Client: The target is DNA-directed RNA polymerase subunit omega from a Chthoniobacterales bacterium.

Target sequence: MNPMLLEKARETVGNDKILVNLVSRRVRQLNATSRPLVEVEPGMGFIDIALKEIGEGKLSARGRAADSAAAA

Starting antibody Fv: VH: EVQLVESGGGLVQPGGSLRLSCAASEFISDVDVMSWVRQAPGKGLEWVSVIQVGDITKYADSVKGRFTISRDNSKNTLYLQMNSLRAEDTGVYYCARHSPSGIEYWGQGTLVTVSS VL: DIQMTQSPSSLSASVGDRVTITCQASQDIDTDLNWYQQKPGKAPKLLIFDATSLQTGVPSRFSASGSGTDFTFTISSLQPEDIATYYCHQVYSLPQTFGQGTRLEIK

Consultant: All the structures and binding effects we discuss are computed, not measured.

Client: Numbering each chain sequentially, what does heavy S99A + light D50R do?

Consultant: It ranks worse, so the starting design remains the baseline. Light D50, in CDR-L2, forms salt bridges with target R62 and R64, while heavy S99, in CDR-H3, only grazes target R35. The variant has no reliable pose, but placing an arginine against arginines plausibly turns attraction into repulsion.

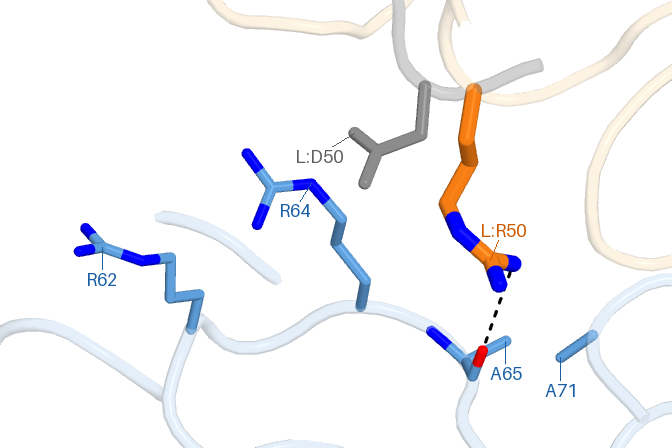
Light D50R beside target R62, R64, A65 and A71, with the old side chain gray, the new one orange and target residues blue. Here and below, any dashes link polar atoms that lie close in one sampled model; some don't hold up in repeat predictions, and the text doesn't count them.

Client: What about heavy S99N + light Q96N?

Consultant: The modelled interaction gets much stronger, and this becomes the baseline. In CDR-L3, the shorter light N96 keeps the hydrogen bond to target T33 but gives up the one to the target A32 backbone. Heavy N99 lightly touches target T33, S34 and R35. Nearby, heavy H98 now packs against target T33 and the heavy P100 backbone bonds to target R64, although light L94 loses its packing on target T33. CDR-H3 may be better seated, but neither mutation can take sole credit.

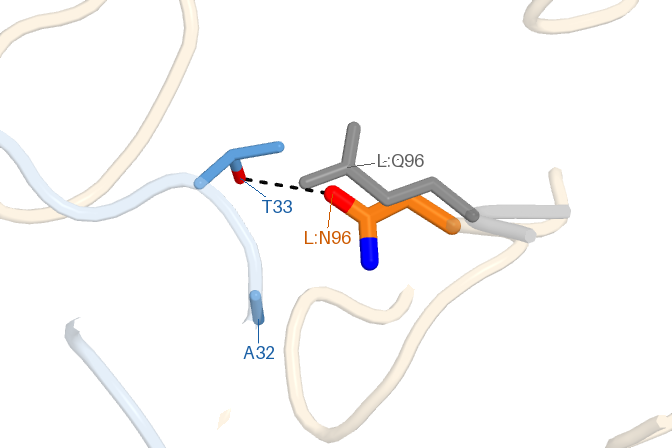
Light Q96N with target A32 and T33.

Client: And light V91Q + light N96Y?

Consultant: That pair falls far behind in the prediction. In the baseline, these CDR-L3 residues meet the end of a target helix: light V91 brushes target A32, T33 and R64, and light N96 hydrogen-bonds to target T33. Both replacements are larger, so crowding is a reasonable guess, though there is no dependable pose to confirm it.

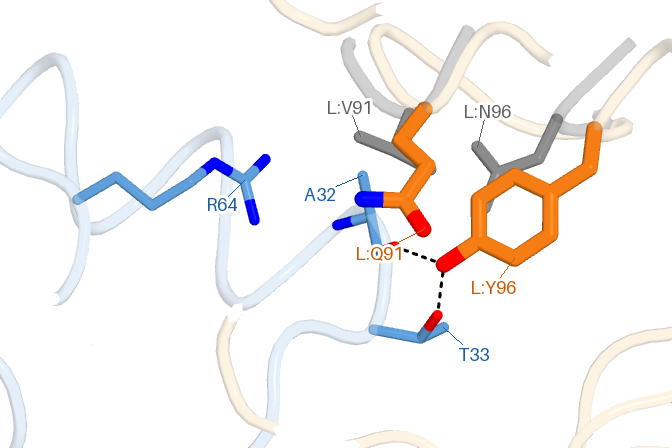
Light N96Y and light V91Q near target A32, T33 and R64.

Client: How does heavy V33E + heavy S101Q fare?

Consultant: It ranks far worse. Heavy V33, in CDR-H1, packs against target T33 and R35, and heavy S101, in CDR-H3, skims target R64 and A65. Glutamate might seem a good partner for arginine, but burying a charge in a snug site can be costly. That is only an inference, since the pose is uncertain and the glutamine could also contribute.

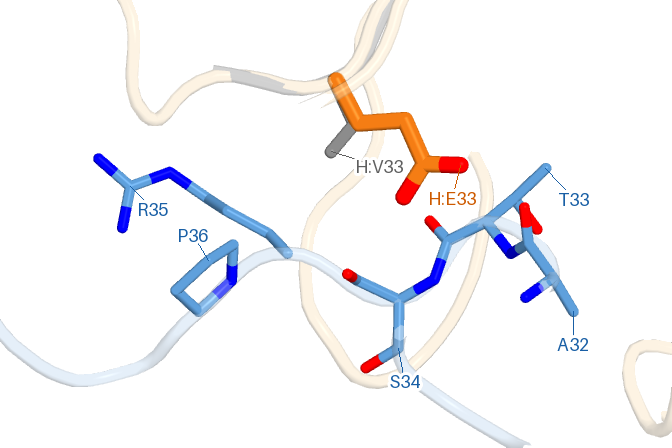
Heavy V33E, laid onto the earlier design's pose, with target A32, T33, S34, R35 and P36.

Client: What happens with heavy H98T + heavy S101D?

Consultant: The modelled interaction gets weaker. Heavy D101 gains a salt bridge with target R64, and heavy V31 and I56 pick up packing on target P36 and F46, respectively. However, the smaller heavy T98 barely reaches target T33, where histidine packs, and the heavy P100 backbone loses its hydrogen bonds to target S34 and R64. The additions apparently do not make up for the altered CDR-H3 fit.

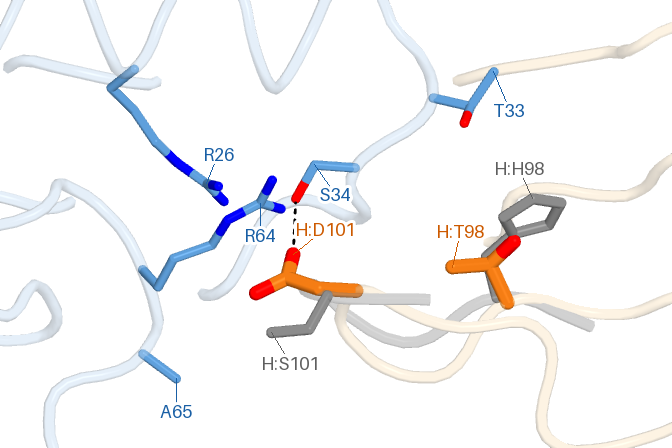
Heavy S101D and heavy H98T among target R26, T33, S34, R64 and A65.

Client: What is the prediction for heavy E104Q + light T31L?

Consultant: It is neutral, and the baseline stays. Heavy E104, in CDR-H3, only brushes target A69 and A70, and glutamine finds no steady contact. In CDR-L1, light L31 packs against target R62, which threonine just grazes. These look like peripheral contacts that count for little.

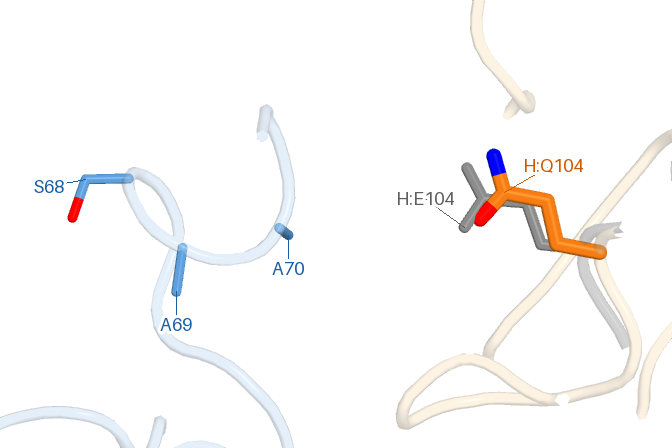
Heavy E104Q near target S68, A69 and A70.

Client: And heavy V33T + light F49V?

Consultant: The two designs rank about level, so neither mutation is kept. Threonine is close to valine in shape, and heavy T33 preserves packing on target T33 and hydrogen-bonds to its backbone, though packing on target R35 goes. Heavy K58 also gains a bond to the target N31 backbone. Shrinking framework residue light F49 removes only a faint contact with target A66. The exchanges seem to balance.

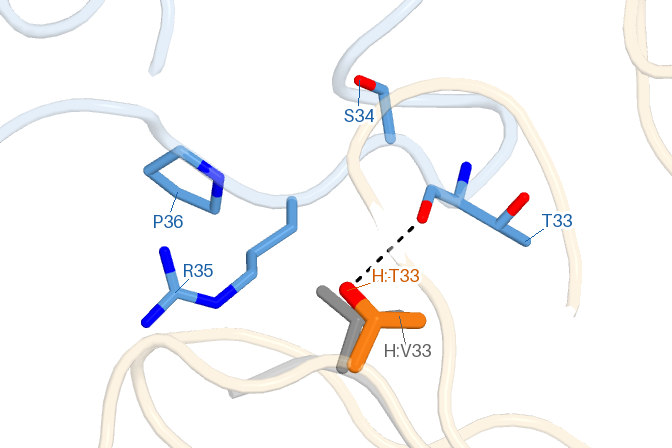
Heavy V33T with target T33, S34, R35 and P36.

Client: What does heavy Y105D + light D50L give?

Consultant: A much weaker modelled interaction. Light L50 still packs against target R64 but cannot form the aspartate's salt bridge, and the heavy P100 backbone also loses its bond to that arginine. Heavy Y105, at the end of CDR-H3, barely reaches target A70, and aspartate makes no lasting contact. Both variants that remove the acid at light 50 rank worse, suggesting that its charge matters, though each carries another mutation.

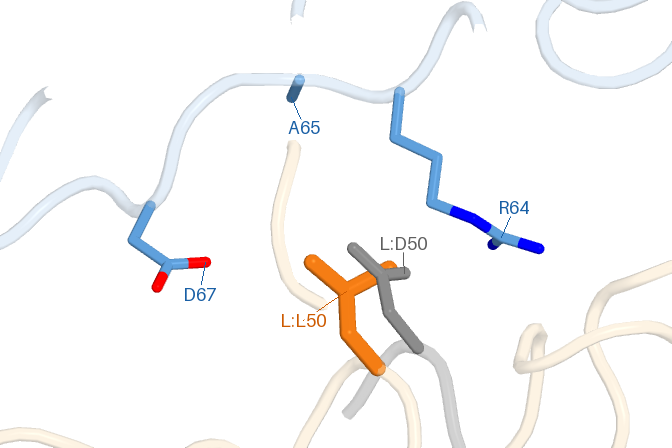
Light D50L beside target R64, A65 and D67.

Client: How about heavy Q52Y + light Y92V?

Consultant: This is predicted to be strongly deleterious. Heavy Q52, in CDR-H2, hydrogen-bonds to the backbone of target L30 and A32. Light Y92, in CDR-L3, packs against target R28 and bonds to it through its own backbone. With no trustworthy pose for the variant, I can only suspect that tyrosine fits the glutamine's site poorly, or that valine offers the arginine too little surface.

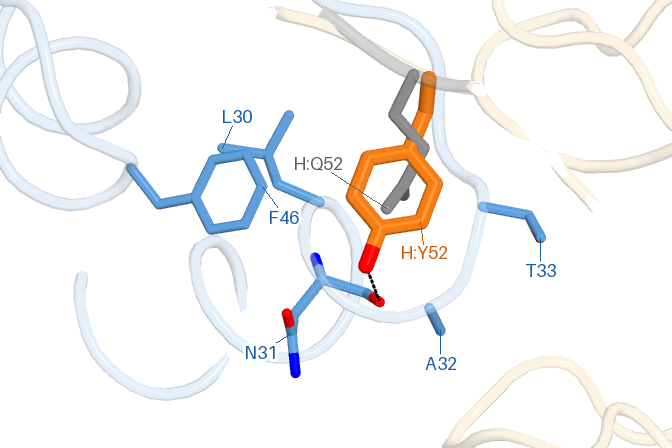
Heavy Q52Y with target L30, N31, A32, T33 and F46.

Client: What about light T31Q + light V91A?

Consultant: It comes out ahead in the prediction, and both mutations join the baseline. Light Q31 grazes target R62 just as threonine does. Light A91 stays in faint contact with target A32 and T33 but no longer reaches R64, and heavy Q52 loses its bond to the target L30 backbone. These contacts do not explain the gain, although a smaller residue at light 91 might ease a tight fit.

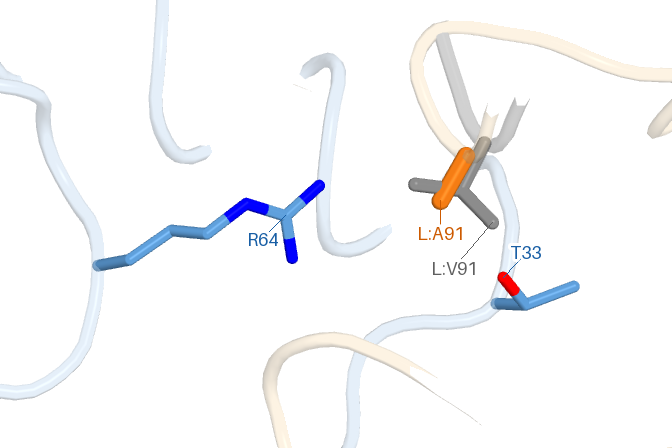
Light V91A near target T33 and R64.

Client: And heavy Q52M + light D32E?

Consultant: That ranks worse. Heavy M52 packs against target N31 but cannot replace the glutamine's hydrogen bonds, which now go to the backbone of target N31 and A32. In CDR-L1, light E32 keeps the salt bridges to target R28 and R64 and adds contacts with Q29, while light D30 loses its bridge to target R28. Heavy V53 and I56 gain packing on target I49 and F46, respectively. The lost polar contacts may outweigh the added packing.

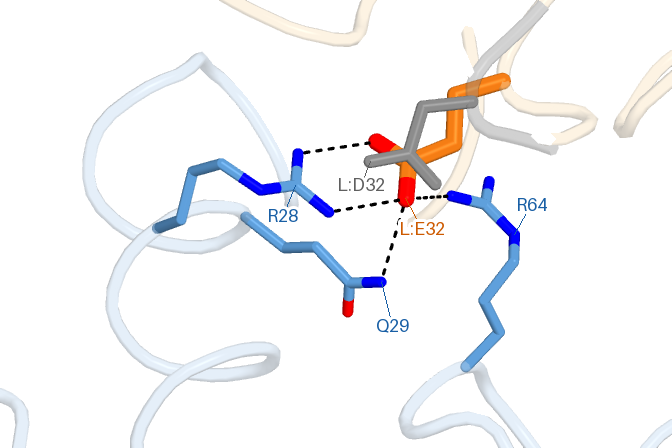
Light D32E with target R28, Q29 and R64.

Client: What does heavy V31Y + light N96I do?

Consultant: The modelled interaction gets stronger, making this the new baseline. In CDR-H1, heavy V31 packs only against target V40, whereas the broad tyrosine ring also covers R35 and E39 in the same loop. Light I96 trades the hydrogen bond to target T33 for packing, which suits threonine's methyl group. Light D50 loses its packing on target R64 but keeps the salt bridge. Either mutation, or both, could supply the gain.

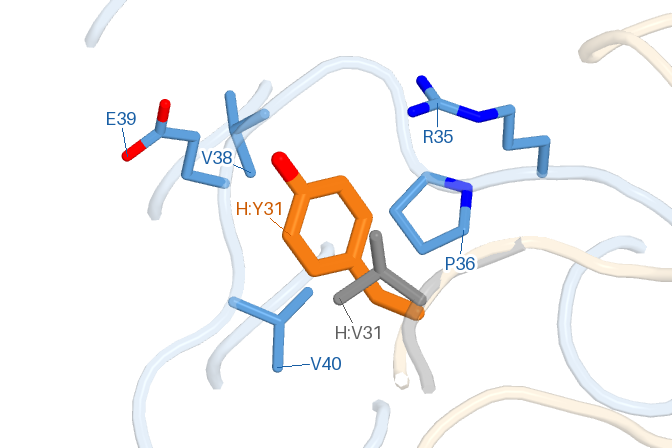
Heavy V31Y against target R35, P36, V38, E39 and V40.

Client: How does heavy N99P + light D32S compare?

Consultant: It ranks far worse. In this baseline, heavy N99 makes a backbone-to-backbone hydrogen bond with target R35, which disappears with proline, a residue that has no backbone NH. Light S32 barely reaches target R28, giving up the aspartate's salt bridges to target R28 and R64 and its hydrogen bond to Q29. Heavy V50 also loses its packing on target T33, and heavy P100 its bond to target R64. Both mutations plausibly hurt.

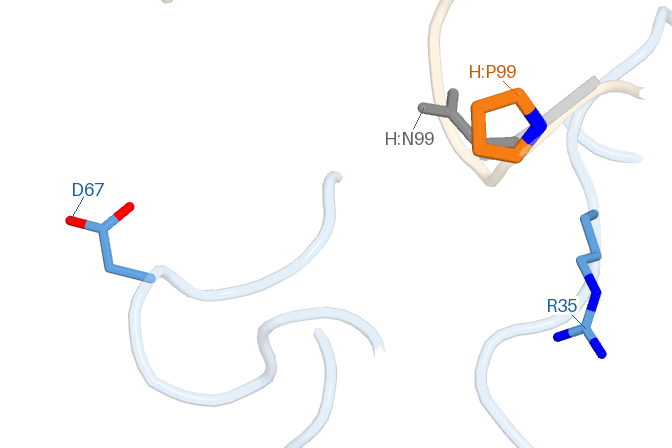
Heavy N99P near target R35 and D67.

Client: And heavy Y105F + light D30E?

Consultant: The prediction is essentially unchanged, so the baseline stands. Neither ring at heavy 105 contacts the target steadily. In CDR-L1, light E30 keeps the salt bridge to target R28 and packs against R25 instead of bridging to it. This position appears to accept either acid.

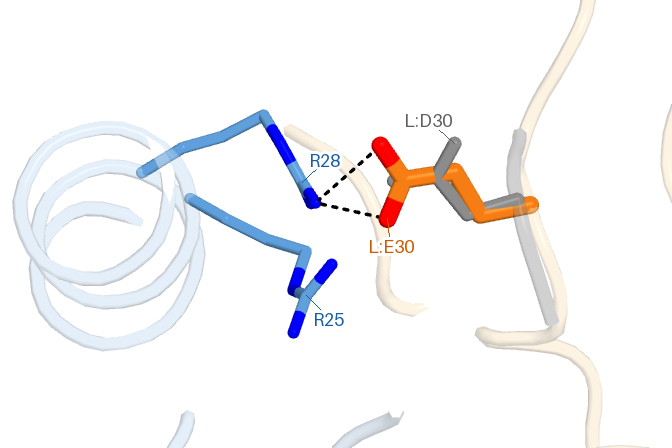
Light D30E with target R25 and R28.

Client: What about heavy S101G + light D32Y?

Consultant: It comes out behind in the prediction. Light Y32 hydrogen-bonds to and packs against target Q29, but the salt bridges to target R28 and R64 vanish, as does the one from light D30 to target R28. Glycine removes heavy S101's faint touch on target R64 and may loosen the loop. Heavy P100 again loses its bond to target R64, and heavy V50 its packing on target T33. A ring seems a poor substitute for an acid between arginines.

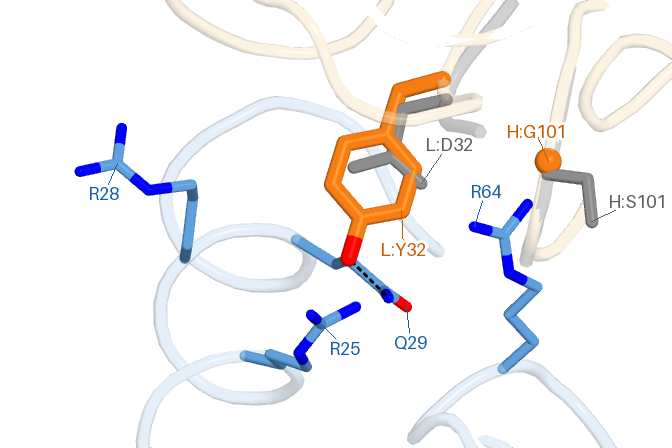
Light D32Y and heavy S101G among target R25, R28, Q29 and R64.

Client: What happens with heavy P100G + light L94W?

Consultant: The modelled interaction weakens sharply. Heavy P100 packs against target L37, and its backbone bonds to target S34 and R64. Light L94, in CDR-L3, rests against target A32. No convincing pose emerges for the variant. Glycine may leave CDR-H3 too flexible, and tryptophan may be too bulky for the leucine's place.

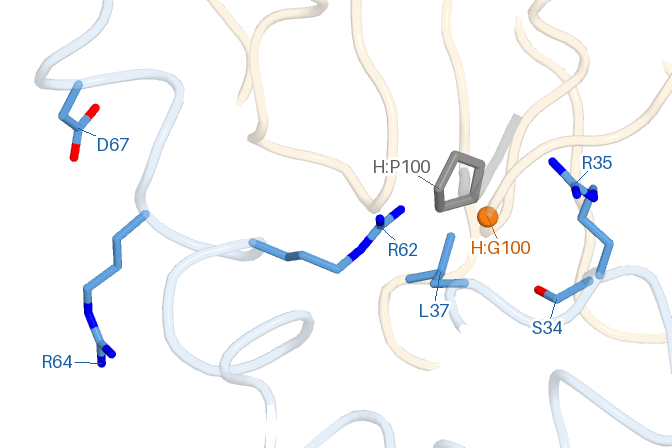
Heavy P100G with target S34, R35, L37, R62, R64 and D67.

Client: And heavy S29D + heavy S35E?

Consultant: This CDR-H1 pair is predicted to be strongly deleterious. Heavy D29 turns a faint contact with target R35 into a salt bridge, and heavy H98 gains a bond to the target T33 backbone. Yet heavy N99 loses its backbone bond to target R35, and heavy P100 its bond to target R64. Heavy E35, like the serine, only grazes target T33, so its charge may sit unpaired and disturb CDR-H3.

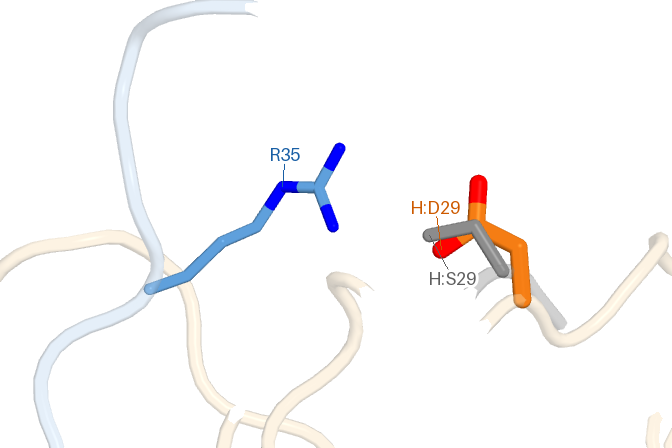
Heavy S29D beside target R35.

Client: Which design is best overall?

Consultant: The one with heavy V31Y + heavy S99N + light T31Q + light V91A + light Q96I, the last reached by way of asparagine. It ranks far better than the start and has a confidently predicted interface.

Final sequence: VH: EVQLVESGGGLVQPGGSLRLSCAASEFISDYDVMSWVRQAPGKGLEWVSVIQVGDITKYADSVKGRFTISRDNSKNTLYLQMNSLRAEDTGVYYCARHNPSGIEYWGQGTLVTVSS VL: DIQMTQSPSSLSASVGDRVTITCQASQDIDQDLNWYQQKPGKAPKLLIFDATSLQTGVPSRFSASGSGTDFTFTISSLQPEDIATYYCHQAYSLPITFGQGTRLEIK

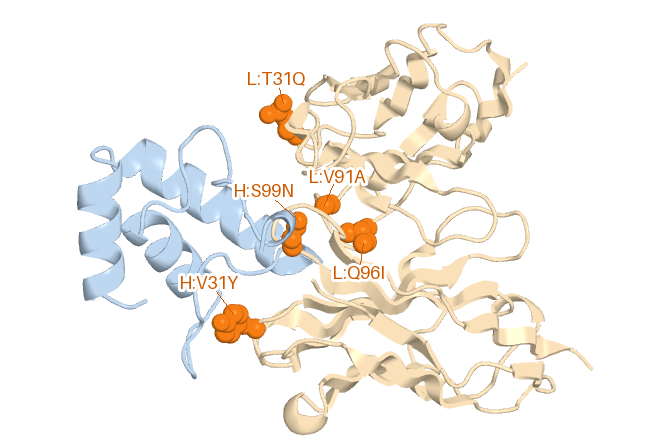
The final complex, with the target pale blue, the binder pale orange and side chains that differ from the start as orange spheres.

Client: So what does this target want from a binder?

Consultant: The predictions favor acids facing its arginines: light D30 for target R25 and R28, light D32 for target R28 and R64, light D50 for target R64, and heavy D32 for target R35. Around target T33 they favor close packing from heavy V33, V50 and H98 and light I96, with a small residue at light 91. Heavy Q52 supplies an amide for the target backbone, while heavy N99 and P100 hold the loop at target S34 to L37. Aromatic rings suit heavy 31, against target R35, E39 and V40, and light 92, against target R28. Heavy V53 adds nonpolar contact with target P36 and F46.

Since the mutations come in pairs, these individual preferences are inferences. The predictions argue against removing the acids at light 32 and 50, placing bulky or charged side chains near target T33, and adding salt bridges at the expense of the CDR-H3 backbone hydrogen bonds.